Review of a minibinder against a gammaproteobacterial DUF484 domain-containing protein

Target sequence: MDSSQKKTELPSEEEVTRYLRNHPGFFLANEDLLVDLKLSHKTGKAVSLLERQVALLRERNMDMRNRLSKLLDNAQRNEQLFEQSKALILSLLEAKRADELSNTLCRHLVSDFEPVDYASLILFADPNKLGGSQLRVENPEQAREHIGGLLGSHKAVCGVLRPQELGFLFGKHADHIGSAAIMPIKPGNIDGVIAIASKDPEHFKSSMGTLFLDYIVEVVNRSLPKLMRSPFG

Starting binder sequence: SEILERAAEEVIASLPPGSPDAKSMAETLESARKRTDPERKEILLDAVIKDFLILLETGEASDSKLSEETKRVLKEKKDEFSNN

Folding the sequences together gives this model.
């Protein structure tokens, strides 16, 4: 005996069912009743818990869709980066002079790789013994003085660099740089560096497509020595 | 700057039409024109000038028919690029 304290004549279940079937607008005409109704489940939980579960599942579905969309976006960016890197490598292989290779590299990095605002290729050797007019060659002692800490790892270094290091690597553009990536190179017996930078401090923070940069470094290390054997490139 | 952009346009126009060098430099000029960042635009225009200076050194290009404005830009940029 559940709940009812009043003894009134109530319609039978069959009568209520028949009435509701014959009055399809009943709940539209009695919206207050629809709002006030409490529906029990055999577990004792109200309909509000089922609505909460549906809302939670919808939220999870939306989150999973957003995460999938981000993964697909990343895959598309990686494909674009691969195609841009391939085009760059093919252009480097066509270079006939060391300064042409250097200019081609830096131009493509800035032009085709949207996050790259600045690029520099620097060889560490005697400038009087090695150089085309457009090839940047710095004395090894100057390189060690300004960026020696970056070169010691023999690995790519990413992040926010010191002003002295940025000034050496990028010259007049150093003040606008938020983040940079430095990749040591060793074409033949000559040490050097490829440096790229962005105004955005977050772009080269830690995680970048280092695989593509590794390929560029290997191409430069193999291509540049052949061009440096010529007195002009 | 507008002076640098005019110089880049002029040096490209002085090359044989349809040459690989002229085509590559023209693509770089177009990329530079699309940039809203003046500094990034200048870097790309500098790359065009560097390519032309390389061609001058090899004898593959000539500056004899260039305007005095463009010759001045080439000299200034050559000095700038040589200075670290």
């Amino acid at each position: 005996m559940d709940s009812s304290q009043k003894k009134t004549e109530l319609p039978s279940e069959e009568e209520v069912t028949r009435y509701l079937r014959n009055h399809p607008g009943f709940f539209l005409a009695n919206e207050d009743l629809l709002v006030d109704l409490k529906l029990s489940h055999k577990t004792g939980k109200a309909v509000s818990l089922l609505e909460r579960q549906v809302a939670l599942l919808r939220e999870r579905n939306m989150d999973m869709r957003n995460r999938l969309s981000k993964l697909l976006d990343n895959a598309q960016r990686n494909e674009q980066l691969f195609e841009q890197s391939k085009a760059l490598i093919l252009s480097l292989l066509e270079a006939k002079r060391a300064d042409e290779l250097s200019n081609t590299l830096c131009r493509h990095l800035v032009s085709d790789f949207e996050p790259v605002d600045y690029a520099s290729l620097i060889l560490f050797a005697d400038p009087n013994k090695l150089g085309g007019s457009q090839l940047r060659v710095e004395n090894p002692e100057q390189a060690r003085e300004h960026i020696g800490g970056l070169l010691g790892s023999h690995k790519a270094v990413c992040g926010v660099l010191r002003p002295q290091e940025l000034g050496f690597l990028f010259g007049k553009h150093a003040d606008h740089i938020g983040s940079a990536a430095i990749m040591p190179i060793k074409p033949g017996n000559i040490d050097g560096v490829i440096a790229i930078a962005s105004k955005d401090p977050e772009h080269f923070k830690s995680s970048m497509g280092t695989l593509f940069l590794d390929y560029i470094v290997e191409v430069v290390n193999r291509s540049l020595p052949k061009l440096m054997r010529s007195p002009f490139g | 700057s507008e002076i640098l952009e005019r110089a880049a346009e002029e040096v490209i126009a002085s090359l044989p039409p349809g040459s690989p060098d002229a085509k590559s430099m023209a693509e770089t000029l177009e990329s530079a024109r699309k940039r809203t960042d003046p500094e990034r635009k200048e870097i790309l225009l500098d790359a065009v000038i560097k390519d032309f200076l390389i061609l001058l050194e090899t004898g593959e290009a000539s500056d004899s028919k260039l305007s005095e404005e463009t010759k001045r830009v080439l000299k200034e940029k050559k000095d700038e690029f040589s200075n670290n």

All structures and binding outcomes here were predicted by computer, not measured.

Design 1. The starting binder, the first incumbent, received Asp51Ser in helix 3 and Ser82Gln in helix 4. Asp51 had hydrogen-bonded to target Asn103 and formed a salt bridge with target Arg107, while Ser82 had no consistent partner. The variant was predicted to underperform the incumbent by a wide margin and could not be placed reliably on the target. A short, neutral serine probably could not replace the charge pairing, although neither replacement was tested alone.

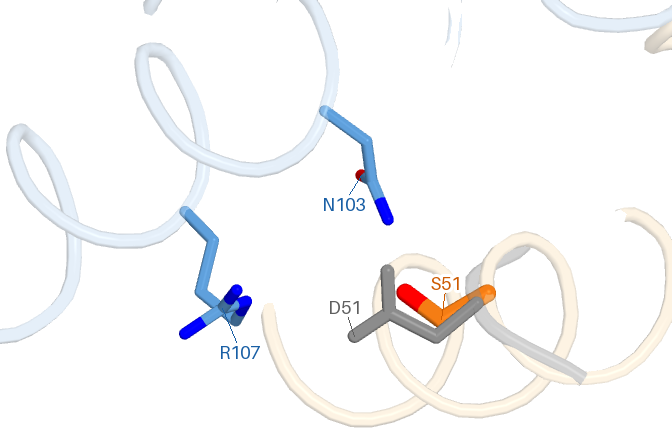
Asp51Ser overlaid on the earlier pose, with the old side chain in gray, the new one in orange, and target Asn103 and Arg107 in blue. These views use one predicted model apiece and draw its polar contacts as dashes; a bond that most other predictions lack is treated as absent in the text.

Design 2. Ala47Phe changed a helix 3 residue that had rested against target Arg107 and hydrogen-bonded through its backbone to target Asn103. Compared with the incumbent, this binder showed a large gain in predicted affinity and took its place. Phe47 kept those contacts and also reached target Cys106 and Val110, while binder Arg40 and Ile43 stopped packing against Val110. The ring probably covered a nonpolar patch on the target helix that alanine was too small to fill.

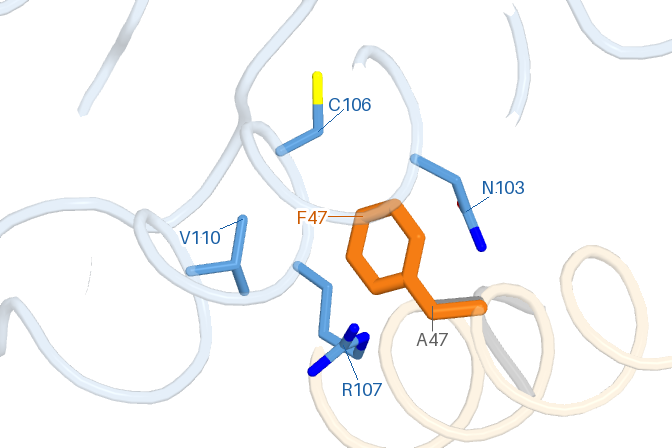
Ala47Phe beside target Asn103, Cys106, Arg107 and Val110.

Design 3. Phe47Asn was combined with Glu80Met in helix 4. The ring had lain against target Cys106, Arg107 and Val110, and the glutamate had paired with target Lys172. Relative to the incumbent, modelled binding deteriorated sharply, and no dependable bound arrangement emerged. A small polar amide probably suited the nonpolar patch poorly, but removing the charge at position 80 may also have contributed.

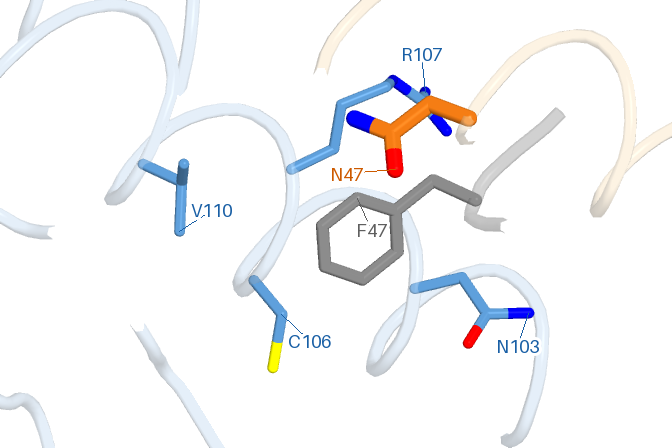
Phe47Asn with target Asn103, Cys106, Arg107 and Val110.

Design 4. Arg40Lys and Ile54Asp lay toward opposite ends of helix 3. Arg40 had hydrogen-bonded to the target backbone at Val110, Glu114 and Val116 and paired with target Asp117; Ile54 had nestled against target Arg97, Asp99, Glu100 and Gln134. Once both replacements were made, the computed interaction fell far below the incumbent's. Lys40 retained the salt bridge and the backbone bonds to target Glu114 and Val116. Asp54 paired with target Arg97 but gave up the packing and sat near the like-charged target Asp99, and binder Glu57 lost its bond to target Ser133. Position 54 therefore seemed the likelier cause.

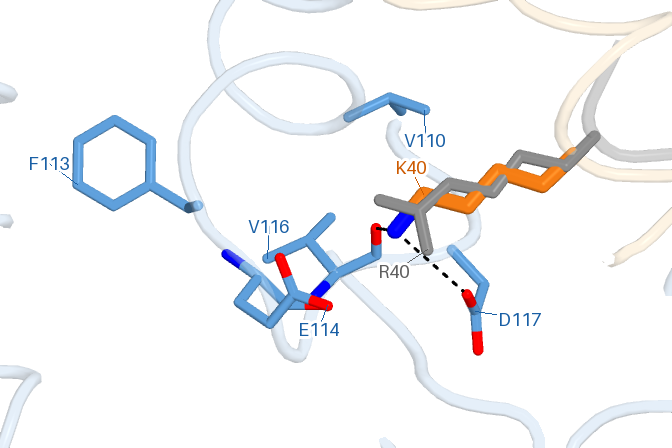
Arg40Lys among target Val110, Phe113, Glu114, Val116 and Asp117.

Design 5. Arg40Phe replaced the arginine that bonded to the target backbone and Asp117, while Phe81Leu changed a helix 4 residue that only grazed target Gln134. Binding was expected to be much weaker than the incumbent's, and the binder's placement was uncertain. A phenyl ring offers neither hydrogen-bond donors nor positive charge, which plausibly explained the loss, though Phe81Leu could not be ruled out.

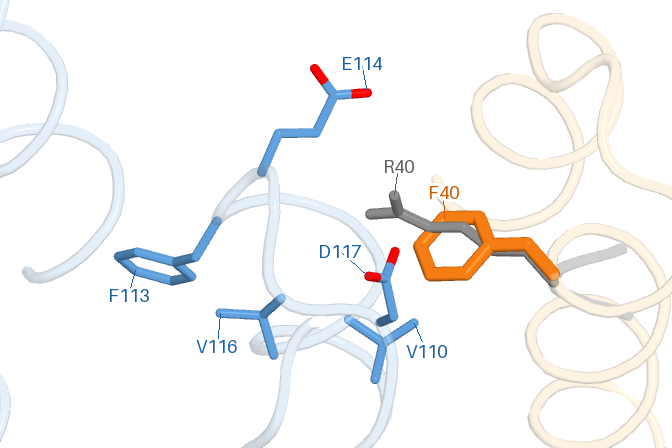
Arg40Phe among target Val110, Phe113, Glu114, Val116 and Asp117.

Design 6. Phe47Leu and Glu57Val both altered helix 3. Phe47 had covered target Cys106, Arg107 and Val110; Glu57 had paired with target Arg97 and hydrogen-bonded to target Ser133, close to target Asp99. On assessment, the binder was predicted to underperform the incumbent badly. Leu47 still touched Cys106 and Arg107 but missed Val110, and Val57 only brushed Arg97. Reduced nonpolar coverage, lost polar contacts or both could have been responsible, despite a new salt bridge from binder Glu42 to target Lys172.

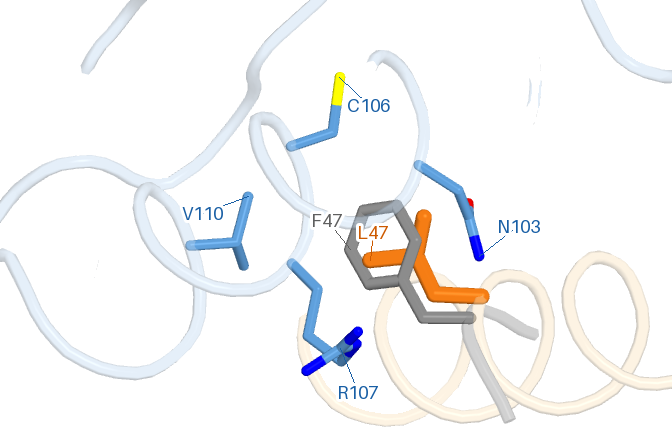
Phe47Leu beside target Asn103, Cys106, Arg107 and Val110.

Design 7. Ser31Tyr in helix 2 accompanied Phe47Asn. The serine had hydrogen-bonded to target Ser111, next to the patch under the binder's Phe47 ring. Against the incumbent, this binder showed a large loss of predicted affinity, with no trustworthy model of the complex. The result echoed design 3 and again suggested that asparagine could not stand in for the ring, although a bulky Tyr31 may have done its own damage.

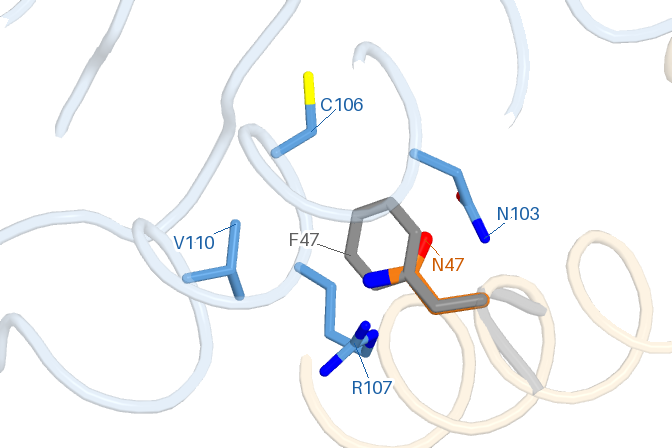
Phe47Asn overlaid on the earlier pose, with target Asn103, Cys106, Arg107 and Val110.

Design 8. Asp37Trp and Ile54Tyr introduced aromatic side chains. Asp37, in the loop before helix 3, had formed a salt bridge with target Lys199, and Ile54 had contacted target Arg97, Asp99, Glu100 and Gln134. Predicted binding deteriorated greatly relative to the incumbent, and the new contacts could not be assigned reliably. Losing the salt bridge or crowding either site might have accounted for it.

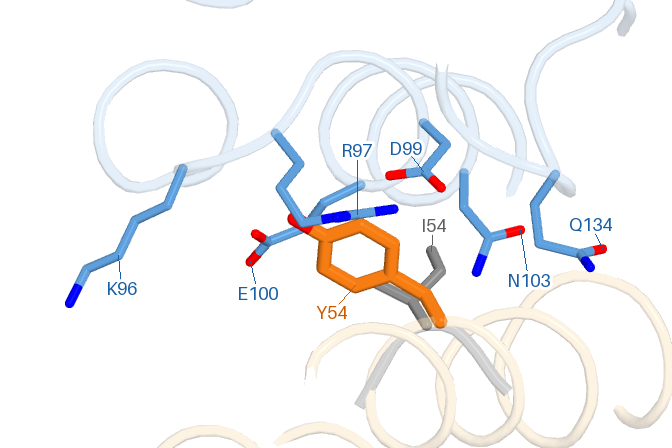
Ile54Tyr overlaid on the earlier pose, near target Arg97, Asp99, Glu100 and Gln134.

Design 9. Phe47Tyr added a hydroxyl to the ring over target Cys106, Arg107 and Val110, and Lys50Arg changed a helix 3 residue that leaned on target Asn103. With both in place, the modelled interaction was preserved at about the level of the incumbent, which was retained. Tyr47 reproduced the phenylalanine's contacts, while Arg50 added packing and a hydrogen bond to target Gln134. The patch appeared to accept either aromatic ring, and the added contacts brought no evident net benefit.

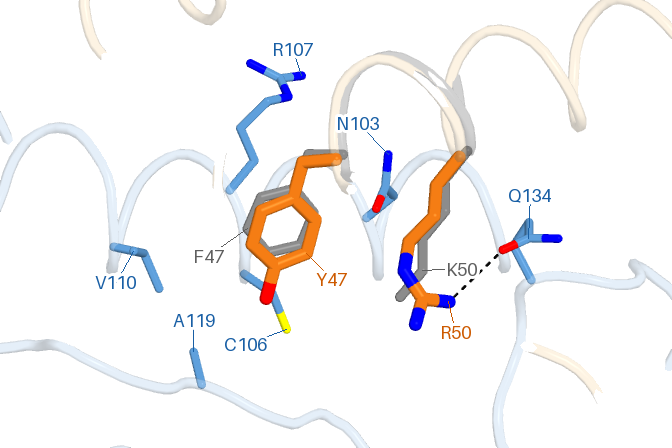
Phe47Tyr and Lys50Arg with target Asn103, Cys106, Arg107, Val110 and Gln134.

Design 10. Asp37Glu lengthened the partner of target Lys199, and Lys50Ala shortened the side chain lying on target Asn103. This variant was expected to bind far more weakly than the incumbent. Glu37 kept the salt bridge, but Ala50 scarcely reached target Asn103 and Gln134. Elsewhere, binder Glu39 lost its packing against target His173, and binder Arg35 gained a salt bridge to target Glu114. Lost packing at position 50 was a plausible cause, though the longer Glu37 may also have disturbed its neighbors.

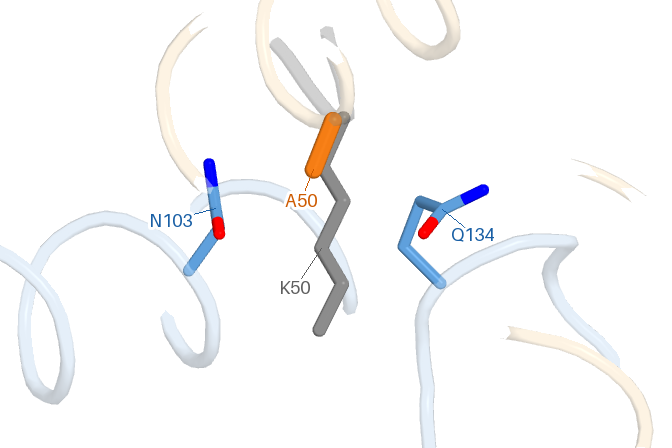
Lys50Ala beside target Asn103 and Gln134.

Design 11. Arg40Lys was paired with Ile43Val, a turn further along helix 3. Arg40 had engaged the target backbone and Asp117, and Ile43 had touched target Tyr118 and His173. The binder was predicted to outperform the incumbent and succeeded it, carrying both replacements forward with Phe47. Lys40 held target Asp117 and the backbone of Glu114 and Val116, Val43 stayed against Tyr118, and both packed against target Val110. Salt bridges appeared from binder Arg35 to target Glu114 and from binder Glu42 to target Lys172, and binder Glu39 settled against target Lys199. The smaller side chains may together have let the helix seat better. The result also pointed to Ile54Asp as the main liability in design 4.

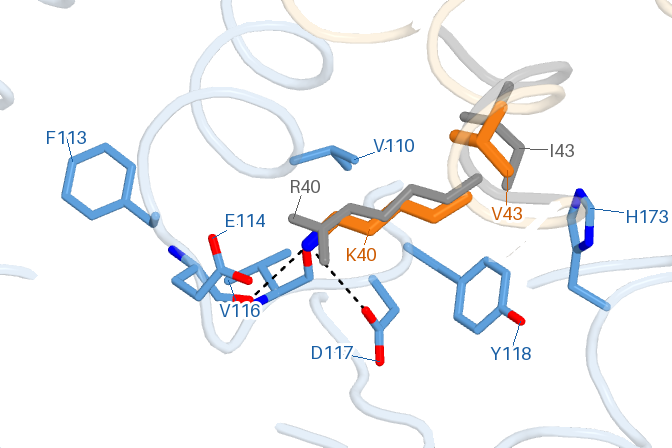
Arg40Lys and Ile43Val with target Val110, Glu114, Val116, Asp117, Tyr118 and His173.

Design 12. Glu57Asp and Thr58Ala trimmed side chains at the end of helix 3. Glu57 had paired with target Arg97 and bonded to the side chain and backbone of target Ser133; Thr58 had rested on Arg97. Compared with the incumbent, predicted affinity was essentially unchanged, and neither replacement was kept. Asp57 retained the salt bridge without the Ser133 bonds, and Ala58 still touched Arg97, suggesting that those bonds and the threonine's extra bulk mattered little.

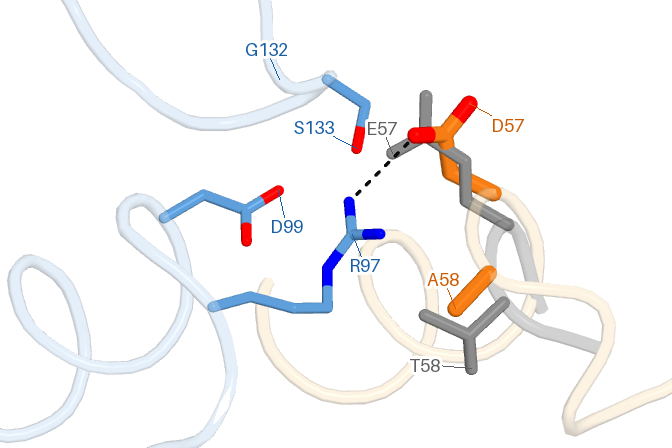
Glu57Asp and Thr58Ala near target Arg97, Asp99, Gly132 and Ser133.

Design 13. Thr58Trp alone enlarged the residue resting on target Arg97. Computed binding stayed about level with the incumbent, which remained in place. Trp58 lay against Arg97 and hydrogen-bonded to target Asp99. Binder Glu60 took over the Arg97 salt bridge from binder Glu57, and binder Arg35 lost its bridge to target Glu114. Gains and losses may have cancelled, or this position may simply have contributed little.

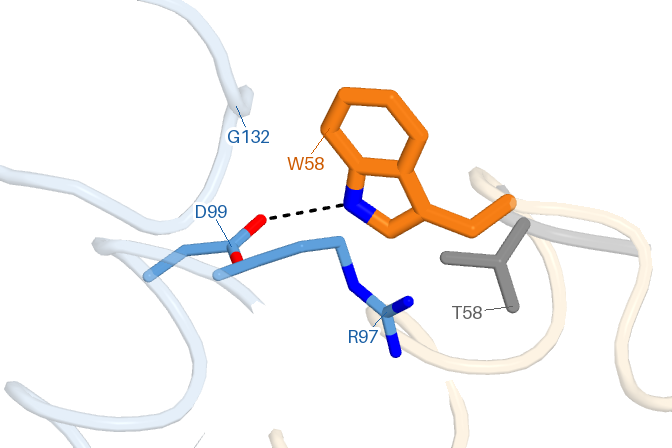
Thr58Trp near target Arg97, Asp99 and Gly132.

Design 14. Glu39Asp and Glu57Asp shortened acidic residues at either end of helix 3. Glu39 had packed against and hydrogen-bonded to target Tyr118, His173 and His176 while pairing with target Lys199; Glu57 had engaged target Arg97 and Ser133. Binding was expected to be on par with the incumbent's, and the pair was not adopted. Asp39 kept only its Lys199 contacts, Asp57 still reached Arg97 and Ser133, and binder Arg35 again lost target Glu114. Charge pairing at position 39 seemed to matter more than the surrounding hydrogen bonds.

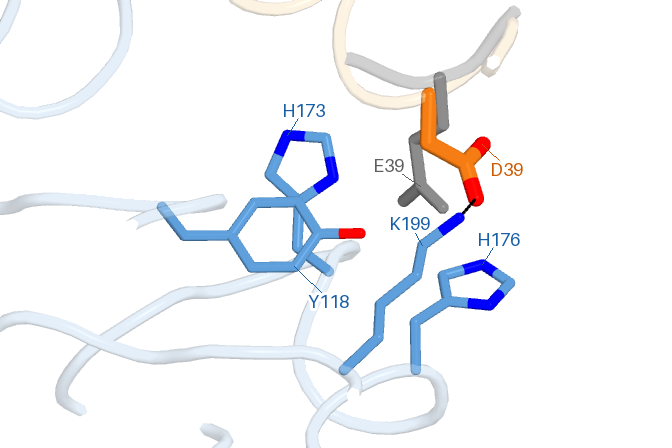
Glu39Asp with target Tyr118, His173, His176 and Lys199.

Design 15. Glu57Asp was made alone, at the residue that engaged target Arg97 and Ser133. The binder was predicted to perform like the incumbent, which stood. Asp57 kept the Arg97 salt bridge and remained near target Asp99 but lost the Ser133 bonds, supporting the inference that these were dispensable.

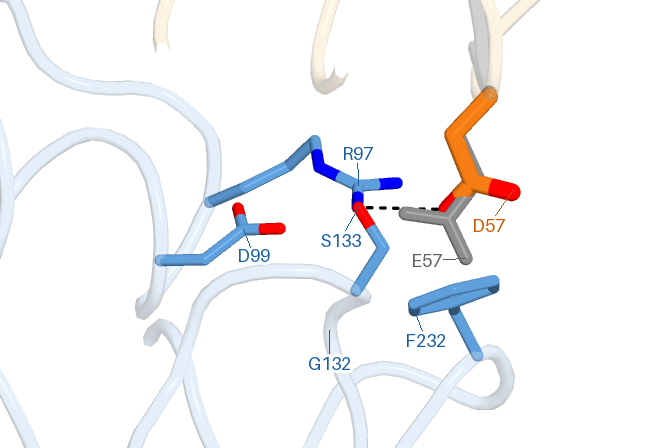
Glu57Asp near target Arg97, Asp99, Gly132, Ser133 and Phe232.

The best binder overall was design 11, which carried Arg40Lys, Ile43Val and Ala47Phe. Its interface was modelled with confidence, and its predicted binding was far better than the starting binder's.

Final binder sequence: SEILERAAEEVIASLPPGSPDAKSMAETLESARKRTDPEKKEVLLDFVIKDFLILLETGEASDSKLSEETKRVLKEKKDEFSNN

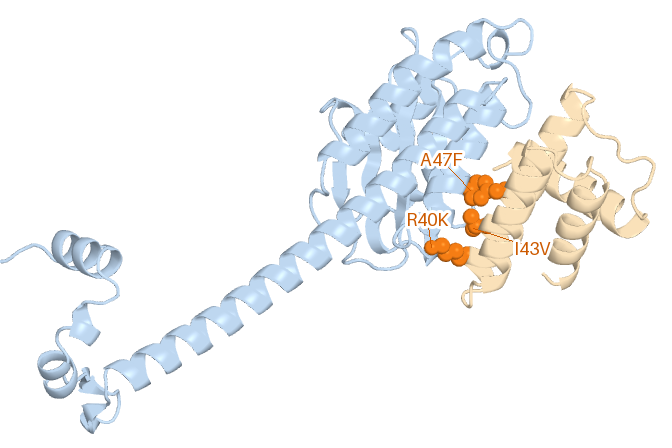
The final complex, with the target in pale blue, the binder in pale orange and the side chains that differ from the start as orange spheres.

The predictions favored a binder whose helix 3 combined a nonpolar center with charged flanks. The clearest preference was an aromatic ring at binder position 47, over target Cys106, Arg107 and Val110; phenylalanine there gave the only gain traced to a single replacement. Nearby, they favored a positive hydrogen-bond donor at position 40, facing target Asp117 and the adjoining backbone, best as lysine together with Val43. Paired replacements suggested, less firmly, keeping binder Asp51 for target Asn103 and Arg107, a long side chain at position 50, and isoleucine at 54. Acidic residues at binder positions 39 and 57 met target Lys199 and Arg97, with either length tolerated, and position 58 accepted small or large side chains.

The predictions disfavored designs with asparagine or leucine at binder position 47, phenylalanine at 40, alanine at 50, serine at 51, or aspartate or tyrosine at 54. Each came with a second replacement, so these were likely rather than proven liabilities.